# The binding surface around a helical arginine on an aminotransferase-fold enzyme

The most distinctive feature of this site is a positively charged arginine on a helix, within reach of an antibody's heavy chain. The target is an aminotransferase class I/II-fold pyridoxal phosphate-dependent enzyme from Bradyrhizobium. The binder is an antibody Fv. Every structure and every binding effect described here is calculated, not measured.

Target: MLTGDQSFVGETVATYRARRDRTLARINAIPGLSCRPPDGAFYLYVNCAGLIGRMTLAGTRLESDSDVVMHLLEAAGVAVVQGTAYGLSPFFRASIATSQSALDEGTDRIARAVAELR

Starting design: VH: EVQLVESGGGVVQPGGSLRLSCAASGFDFSEYSMSWIRQAPGKGLEWVSGITYFRGLKYYRDSVKGRFTISRDNSRKTLYLQMNSLRAEDTAVYYCARARLGADDLYTMDYWGQGTTVTVSS VL: DIVMTQTPLSLPVTPGEPASISCRSNQDLTARDDNAFLEWYLQKPGQSPRLLIYKASNRFSGVPDRFSGSGAGTDFTLRISRVEAEDVGVYYCMQNLRVPFTFGQGTKVDIK

Folding the sequences together gives this model.
Amino acid sequence: MLTGDQSFVGETVATYRARRDRTLARINAIPGLSCRPPDGAFYLYVNCAGLIGRMTLAGTRLESDSDVVMHLLEAAGVAVVQGTAYGLSPFFRASIATSQSALDEGTDRIARAVAELR
Amino acid sequence: EVQLVESGGGVVQPGGSLRLSCAASGFDFSEYSMSWIRQAPGKGLEWVSGITYFRGLKYYRDSVKGRFTISRDNSRKTLYLQMNSLRAEDTAVYYCARARLGADDLYTMDYWGQGTTVTVSS
Amino acid sequence: DIVMTQTPLSLPVTPGEPASISCRSNQDLTARDDNAFLEWYLQKPGQSPRLLIYKASNRFSGVPDRFSGSGAGTDFTLRISRVEAEDVGVYYCMQNLRVPFTFGQGTKVDIK
């Protein structure tokens, strides 16, 4: 109760769902990304088809979800799992098992990394 | 009020080194990408280098690659350009500029400093 | 590198009259959603450059509405609908589609 991290203090299913739903809405606001509501509590499965074919500032074309994942790591420092690794292309999997502030920062970084693409 | 103040310019011989600084205030420095742009006497503008807000992905024009290093210190709100192996063609006023914050507008240079002069002559 | 070519390089103007500056690139600057990665900057005498237009046609905050940008692909225009004395200086177009970012040569606008 004297901690600064509210994600672990007495959380209810409804509170956790609200954090998930906020992050889902923020992802869906990023041009080129879309995400359906997930069945579970741990992951978002983000469709990145809208980024395939775009170019980085250095002129590298993104040709797969693996390329998208690499771009997010390099440009935004956000680690996600490419859909090719679990048989779902072109998607990436993002964990949402963390605080709302960390989720907000991560989605802001993703948005800015996507904005760099041409 | 956004302010960018460059310093560290001067006169050096060819082959010499200088380190430029750009002190930032009036905005959250850590959230902005930054660029260096130069202007030779009587000439137009030339983009030199850029650095992203996070982790500092760095970009350079080809003529300075390997000689110039862009860096940032977010705790000091300062952008740097280390210039080595200077040549006469590097003589210019050097400006720092911040990239506009926003998903659509990265690398739109919305605020510029006053510039610092670098002269490379024998 | 993407080459940006401005015309004219010198543009004498009469206050109250319109003015136009052309910028041409050797590569298509249009990306997804028809956005063009083309910007306009003004450097007034003795001052640092300042942003006027981004994405070919969007005025930056505080830029008077007498300034407008248009164009797509490789051909772009900055228009001043009614030139004022304070508009003198050198105008640059710039592409930010891909590094290295590159400027045109500049167009010097002066009062006749």
């Amino acid at each position: 109760m004297l901690t600064g991290d509210q994600s672990f203090v007495g959380e209810t299913v409804a509170t956790y769902r609200a954090r998930r739903d906020r992050t889902l809405a923020r992802i869906n606001a990023i041009p080129g990304l879309s995400c359906r509501p997930p069945d579970g509590a741990f992951y978002l499965y983000v469709n990145c088809a809208g980024l395939i074919g775009r170019m980085t500032l250095a002129g590298t074309r993104l040709e797969s979800d693996s390329d998208v994942v690499m771009h997010l790591l390099e440009a935004a420092g956000v680690a996600v799992v490419q859909g090719t690794a679990y048989g779902l292309s072109p998607f990436f999997r993002a964990s949402i098992a963390t605080s709302q502030s960390a989720l907000d920062e991560g989605t802001d970084r993703i948005a800015r990394a996507v904005a760099e693409l041409r | 009020e956004v302010q960018l103040v460059e310093s560290g310019g001067g006169v050096v011989q060819p082959g010499g080194s200088l380190r430029l600084s750009c002190a930032a205030s009036g905005f959250d420095f850590s959230e902005y990408s930054m660029s260096w742009i130069r202007q030779a006497p009587g000439k137009g503008l030339e983009w030199v280098s850029g650095i992203t807000y996070f982790r500092g992905l760095k970009y350079y024009r080809d003529s300075v690659k390997g000689r110039f290093t862009i860096s940032r210190d977010n705790s000091r709100k300062t952008l740097y350009l280390q210039m080595n192996s200077l040549r006469a063609e590097d003589t210019a006023v050097y400006y720092c500029a911040r990239a506009r914050l926003g998903a659509d507008d990265l690398y739109t240079m919305d605020y510029w400093g006053q510039g610092t002069t670098v002269t490379v002559s024998s | 590198d993407i080459v940006m070519t401005q015309t004219p390089l010198s543009l004498p103007v009469t206050p109250g009259e319109p003015a136009s500056i052309s910028c041409r690139s050797n590569q298509d600057l249009t990306a997804r959603d028809d956005n063009a990665f083309l910007e306009w900057y003004l450097q007034k005498p003795g001052q640092s450059p300042r942003l006027l237009i981004y994405k070919a046609s969007n005025r930056f905050s505080g830029v008077p509405d007498r300034f407008s940008g248009s164009g797509a692909g490789t051909d772009f225009t900055l228009r001043i609908s009614r030139v004022e004395a304070e508009d003198v200086g050198v105008y640059y177009c710039m592409q930010n589609l891909r590094v290295p970012f590159t400027f045109g040569q500049g167009t010097k606008v002066d009062i006749k």

Binder residues carry the prefix H: or L: and are numbered sequentially along each chain; residues without a prefix belong to the target. The helical arginine is R112. In the starting design, H:E31 forms a salt bridge with it and H:Y53 packs against it. H:F54 lies over A76, G77 and R109, while the light chain covers L57 and R118.

## The light-chain loop over M55 and L57

The first mutant carries the swap L:R98I in CDR-L3. L:R98 makes only marginal contact with M55, L57 and G59. Predicted affinity is higher, and the mutant becomes the reference. L:I98 now packs on M55 and L57, and neighbouring L:L97 also reaches M55. An uncharged, greasy side chain probably suits these two hydrophobic residues better than an arginine does.

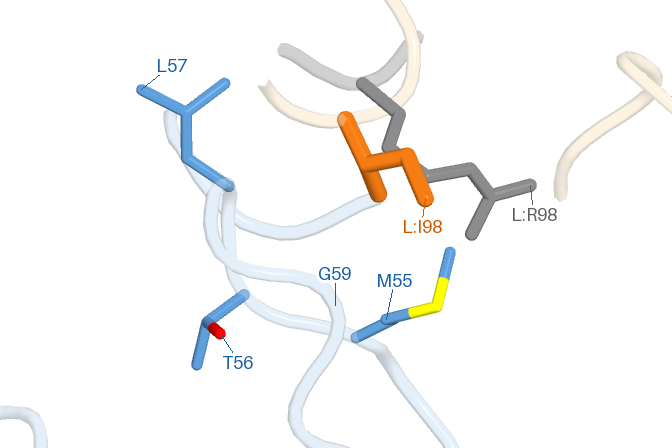
Close-up of L:R98I, with the old side chain in gray, the new one in orange and target residues M55, T56, L57 and G59 in blue. Only one of the repeated predictions is pictured each time, with dashes for its possible hydrogen bonds; some don't hold up in repeat predictions, and the text doesn't count them.

## The arginine helix and its surroundings

The next mutant combines H:Y53Q with L:F37Y. In the reference, H:Y53 packs on R112 and L:F37 on R118. The pair is predicted to be harmful, so the reference stands. H:Q53 hardly meets R112, whereas L:Y37 still packs on R118; L:L97 and L:I98 also lose their contacts with M55 and L57. Losing the aromatic ring beside R112 may contribute, but the two swaps are not separated.

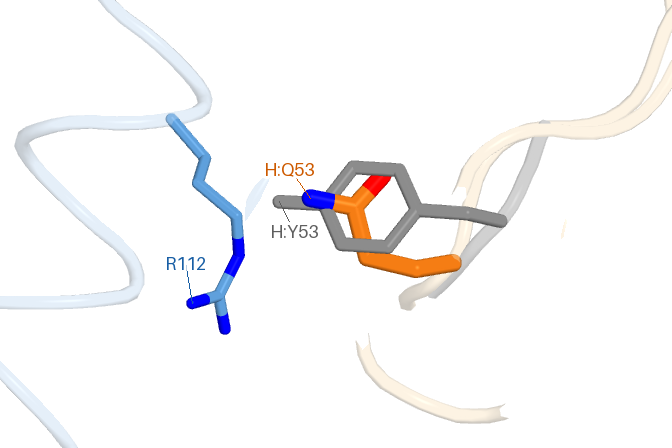
Close-up of H:Y53Q beside target residue R112.

Another double mutant joins H:F54L in CDR-H2 to H:L106G in CDR-H3. H:F54 packs on A76 and R109, and H:L106 on E116. Predicted affinity is higher, and both swaps enter the reference. H:L54 keeps the contacts with A76 and R109, while H:G106 lies loosely near R118. H:R55 gains a hydrogen bond to the backbone of E74 and packs on A75. Perhaps a greasy side chain against the acidic E116 was worth little, though neither swap can claim the gain alone.

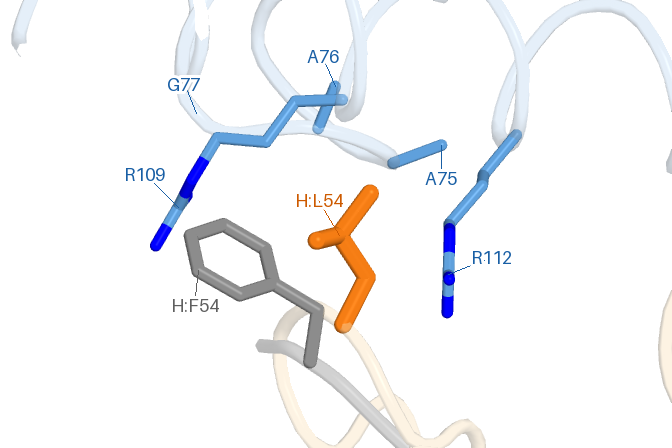
Close-up of H:F54L with target residues A75, A76, G77, R109 and R112.

H:L54M then tests the same CDR-H2 position, where H:L54 packs on A76 and R109. The swap is predicted to be harmless, with no real change in affinity, and the reference keeps its leucine. H:M54 holds both contacts and adds R112 and A113, but L:R32 loses a hydrogen bond to the backbone of L117 and its packing on R118. These gains and losses may offset each other.

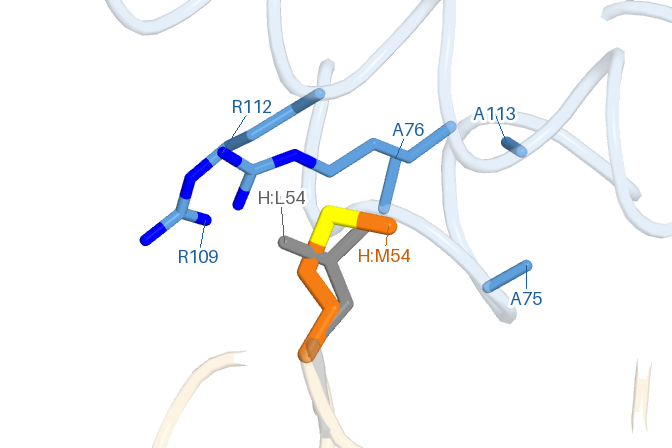
Close-up of H:L54M with target residues A75, A76, R109, R112 and A113.

H:Y53E and L:F37Q come together in the following mutant. H:Y53 both hydrogen-bonds to and packs on R112, and L:F37 packs on R118. Predicted affinity is lower, and the reference is unchanged. H:E53 does form a salt bridge with R112, but H:E31 loses its own, and L:Q37 scarcely touches R118. One acid seems to replace another at the same arginine, though the loss at L:F37 may matter as well.

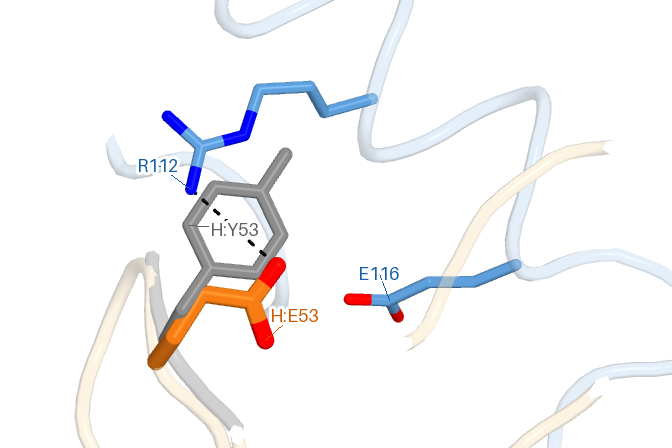
Close-up of H:Y53E with target residues R112 and E116.

## Contacts with E74, R118 and L57

H:L57I is paired with L:N96S. H:L57 lies at the fringe of E74 and A75, and L:N96 makes a backbone hydrogen bond to R118. The pair is predicted to be harmless: affinity stays level, and neither swap is carried forward. H:I57 sits as lightly on E74 and A75 as before, and L:S96 keeps the bond to R118. That is reasonable, since isoleucine resembles leucine and the bond to R118 comes from the binder's backbone.

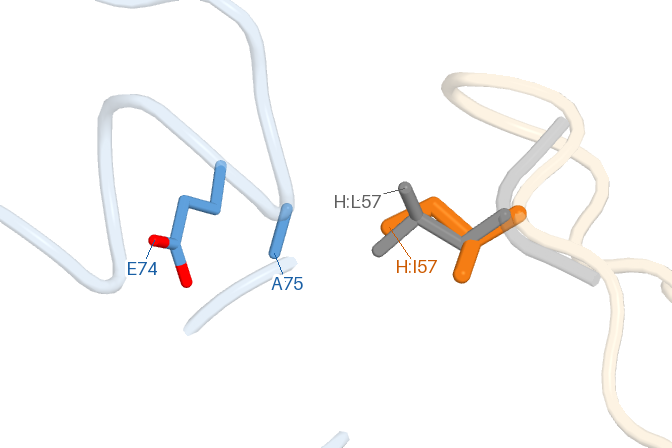
Close-up of H:L57I with target residues E74 and A75.

In the next mutant, H:E31P accompanies L:F101G. H:E31 holds the salt bridge with R112, and L:F101 packs on L57. Together they are predicted to be severely harmful, and the reference remains. H:P31 leaves only a faint contact with R112, and L:G101 has no steady contact with the target. New packing by H:L57 on E74 and A75, and by L:V99 on L57, does not make up for this. A lost charge pair and a lost aromatic side chain are both plausible causes, in unknown proportion.

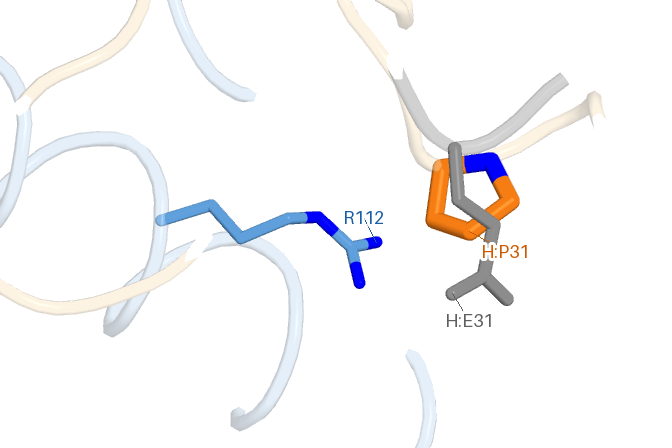
Close-up of H:E31P beside target residue R112.

H:Y53F is combined with L:V99K. H:Y53 hydrogen-bonds to and packs on R112, and L:V99 shares a backbone-to-backbone hydrogen bond with L57. Predicted affinity is lower, so the reference is retained. H:F53 still packs on R112 without the hydrogen bond. L:K99 keeps its backbone bond and packs on L57, but H:Y59 lets go of L57. Either the missing hydroxyl or a charged lysine beside a leucine could be to blame.

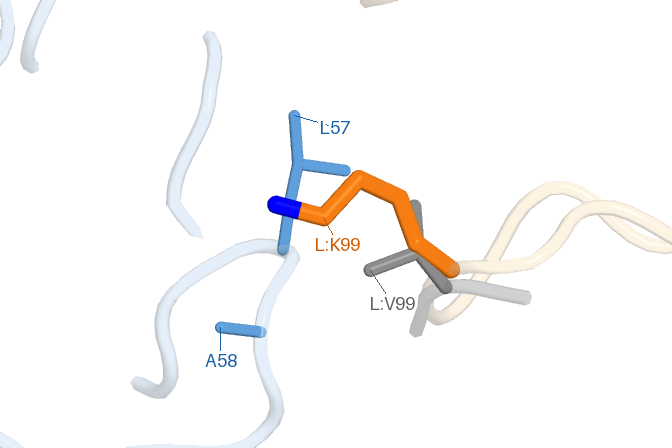
Close-up of L:V99K with target residues L57 and A58.

## The alanine patch and the R118 edge

H:R55L joins H:L101I. H:R55 hydrogen-bonds to the backbone of E74 and packs on A75, A76 and G77, while H:L101 has no steady contact. The pair is predicted to be helpful, and both swaps enter the reference. H:L55 packs on A75 and A76, and H:I101 reaches L57 and E116. This comes despite the loss of several light-chain contacts, including the backbone hydrogen bond from L:L97 to R118. A hydrophobic side chain probably suits the alanines, but the share owed to H:I101 is unknown.

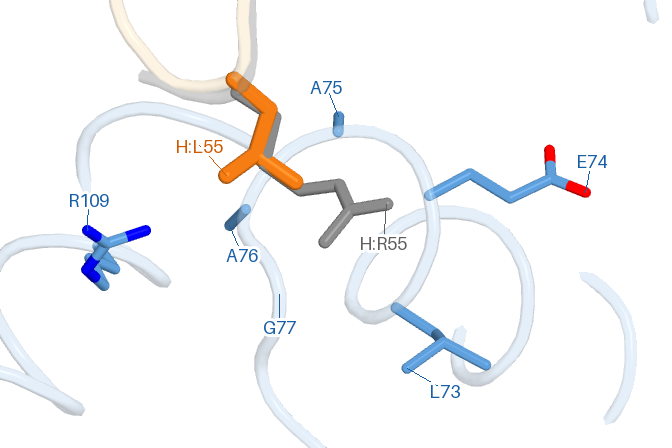
Close-up of H:R55L with target residues L73, E74, A75, A76, G77 and R109.

L:L97M changes a CDR-L3 residue that packs on M55 and R118. Predicted affinity is lower, and the reference keeps L:L97. L:M97 packs on the same two residues, and H:Y53 even gains a hydrogen bond to R112, while H:I101 loses E116. The contacts do not clearly explain the drop.

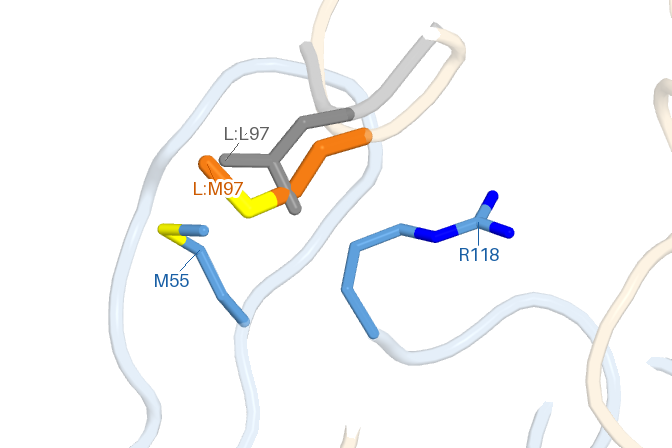
Close-up of L:L97M with target residues M55 and R118.

H:Y53P alters the tyrosine that packs on R112, this time alone. The swap is predicted to be harmful, and the tyrosine stays in the reference. H:P53 has no steady contact with the target, H:L54 loses R112, and H:I101 loses E116. Without an aromatic ring, little seems left to cover the arginine.

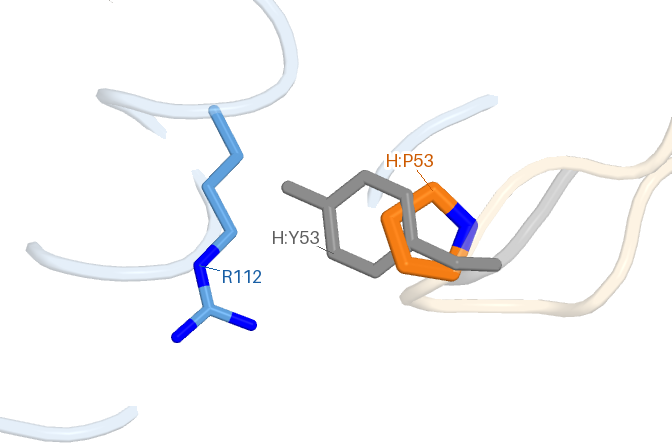
Close-up of H:Y53P beside target residue R112.

## The E74 backbone and the edges of the site

H:L57N replaces a leucine that packs on E74 and A75. Predicted affinity is higher, and the mutant becomes the reference. The side chain of H:N57 hydrogen-bonds to the backbone of E74. A polar side chain probably suits this spot because it can satisfy that exposed backbone.

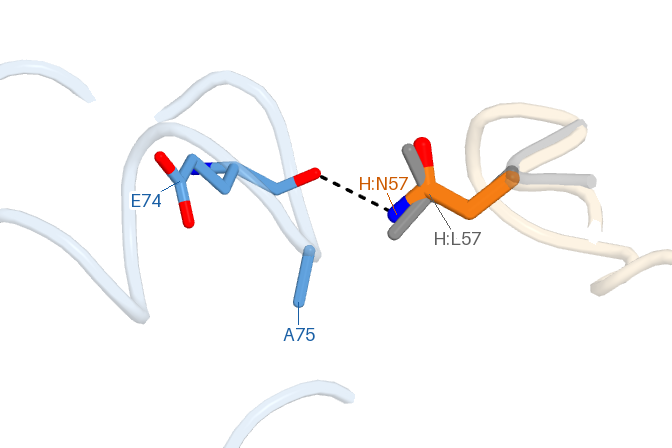
Close-up of H:L57N with target residues E74 and A75.

H:L54W returns to the leucine that packs on A76, R109 and R112. The swap is predicted to be strongly harmful, and H:L54 remains. H:W54 still packs on both arginines but loses A76. Tryptophan is probably too bulky here.

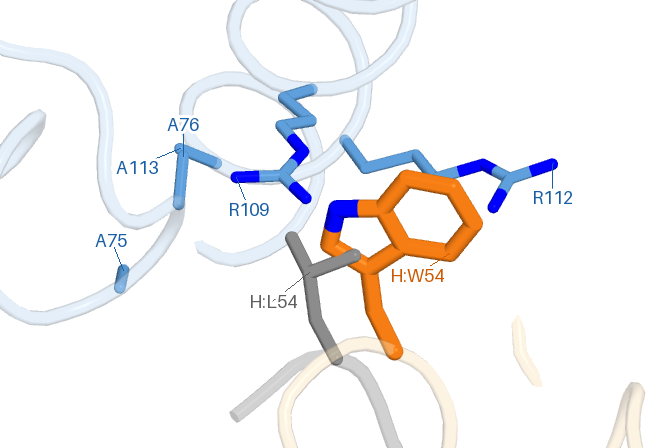
Close-up of H:L54W with target residues A75, A76, R109, R112 and A113.

H:G106W and L:L97D are made together. H:G106 offers a backbone hydrogen bond to R118, and L:L97 packs on M55 and R118. Predicted affinity is lower, and the reference stands. L:D97 gains a salt bridge and a backbone hydrogen bond with R118 but gives up its packing on M55. H:W106 barely meets R118, and L:I98 loses L57. The added charge pair apparently does not repay the lost contacts, though the two swaps remain entangled.

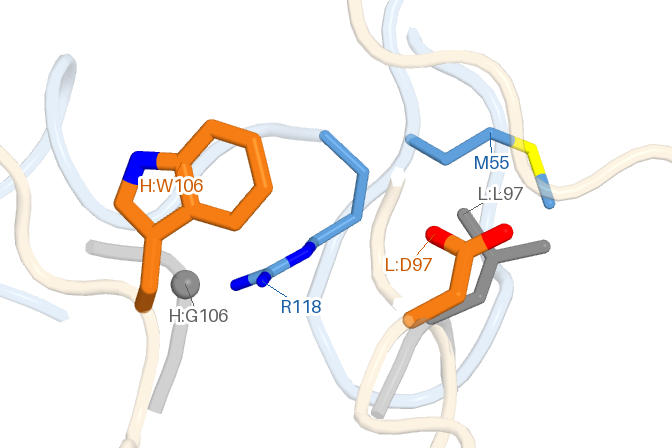
Close-up of L:L97D and H:G106W with target residues M55 and R118.

## The complete interface

The best design overall is therefore the H:L57N mutant, which also carries L:R98I, H:F54L, H:L106G, H:R55L and H:L101I. Its predicted affinity is far higher than that of the starting design.

Final design: VH: EVQLVESGGGVVQPGGSLRLSCAASGFDFSEYSMSWIRQAPGKGLEWVSGITYLLGNKYYRDSVKGRFTISRDNSRKTLYLQMNSLRAEDTAVYYCARARIGADDGYTMDYWGQGTTVTVSS VL: DIVMTQTPLSLPVTPGEPASISCRSNQDLTARDDNAFLEWYLQKPGQSPRLLIYKASNRFSGVPDRFSGSGAGTDFTLRISRVEAEDVGVYYCMQNLIVPFTFGQGTKVDIK

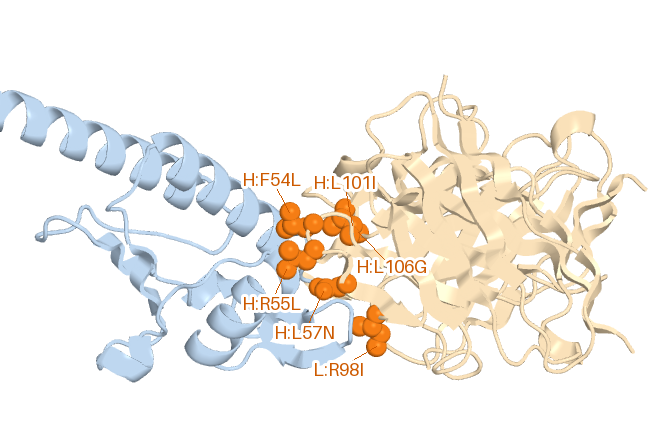
The whole final complex, with the target in pale blue, the binder in pale orange and the side chains that differ from the start as orange spheres.

## What this target wants from a binder

At R112, the predictions favor a tyrosine at H:53: glutamine, glutamate, phenylalanine and proline all fare worse, though only proline is tested alone. An acid at H:31 looks valuable, but its one replacement coincides with the loss of L:F101, so both are best kept.

Over A75, A76 and R109, the predictions favor medium-sized hydrophobic side chains. Leucine or methionine serves at H:54, whereas tryptophan is to be avoided. Leucine at H:55 arrives in a favorable pair. Beside them, H:57 does best with an asparagine that can bond to the backbone of E74.

On the light-chain side, M55 and L57 favor an uncharged, hydrophobic residue at L:98. Leucine is the best residue tried at L:97; methionine is worse for no clear reason, and aspartate fails in company with H:G106W. Small H:G106 appears in the best design, but its own contribution is never isolated. Overall, the predictions favor matching R112 with an acid and an aromatic ring, keeping the alanine patch greasy without bulk, and not trading hydrophobic contact near M55 for extra charge.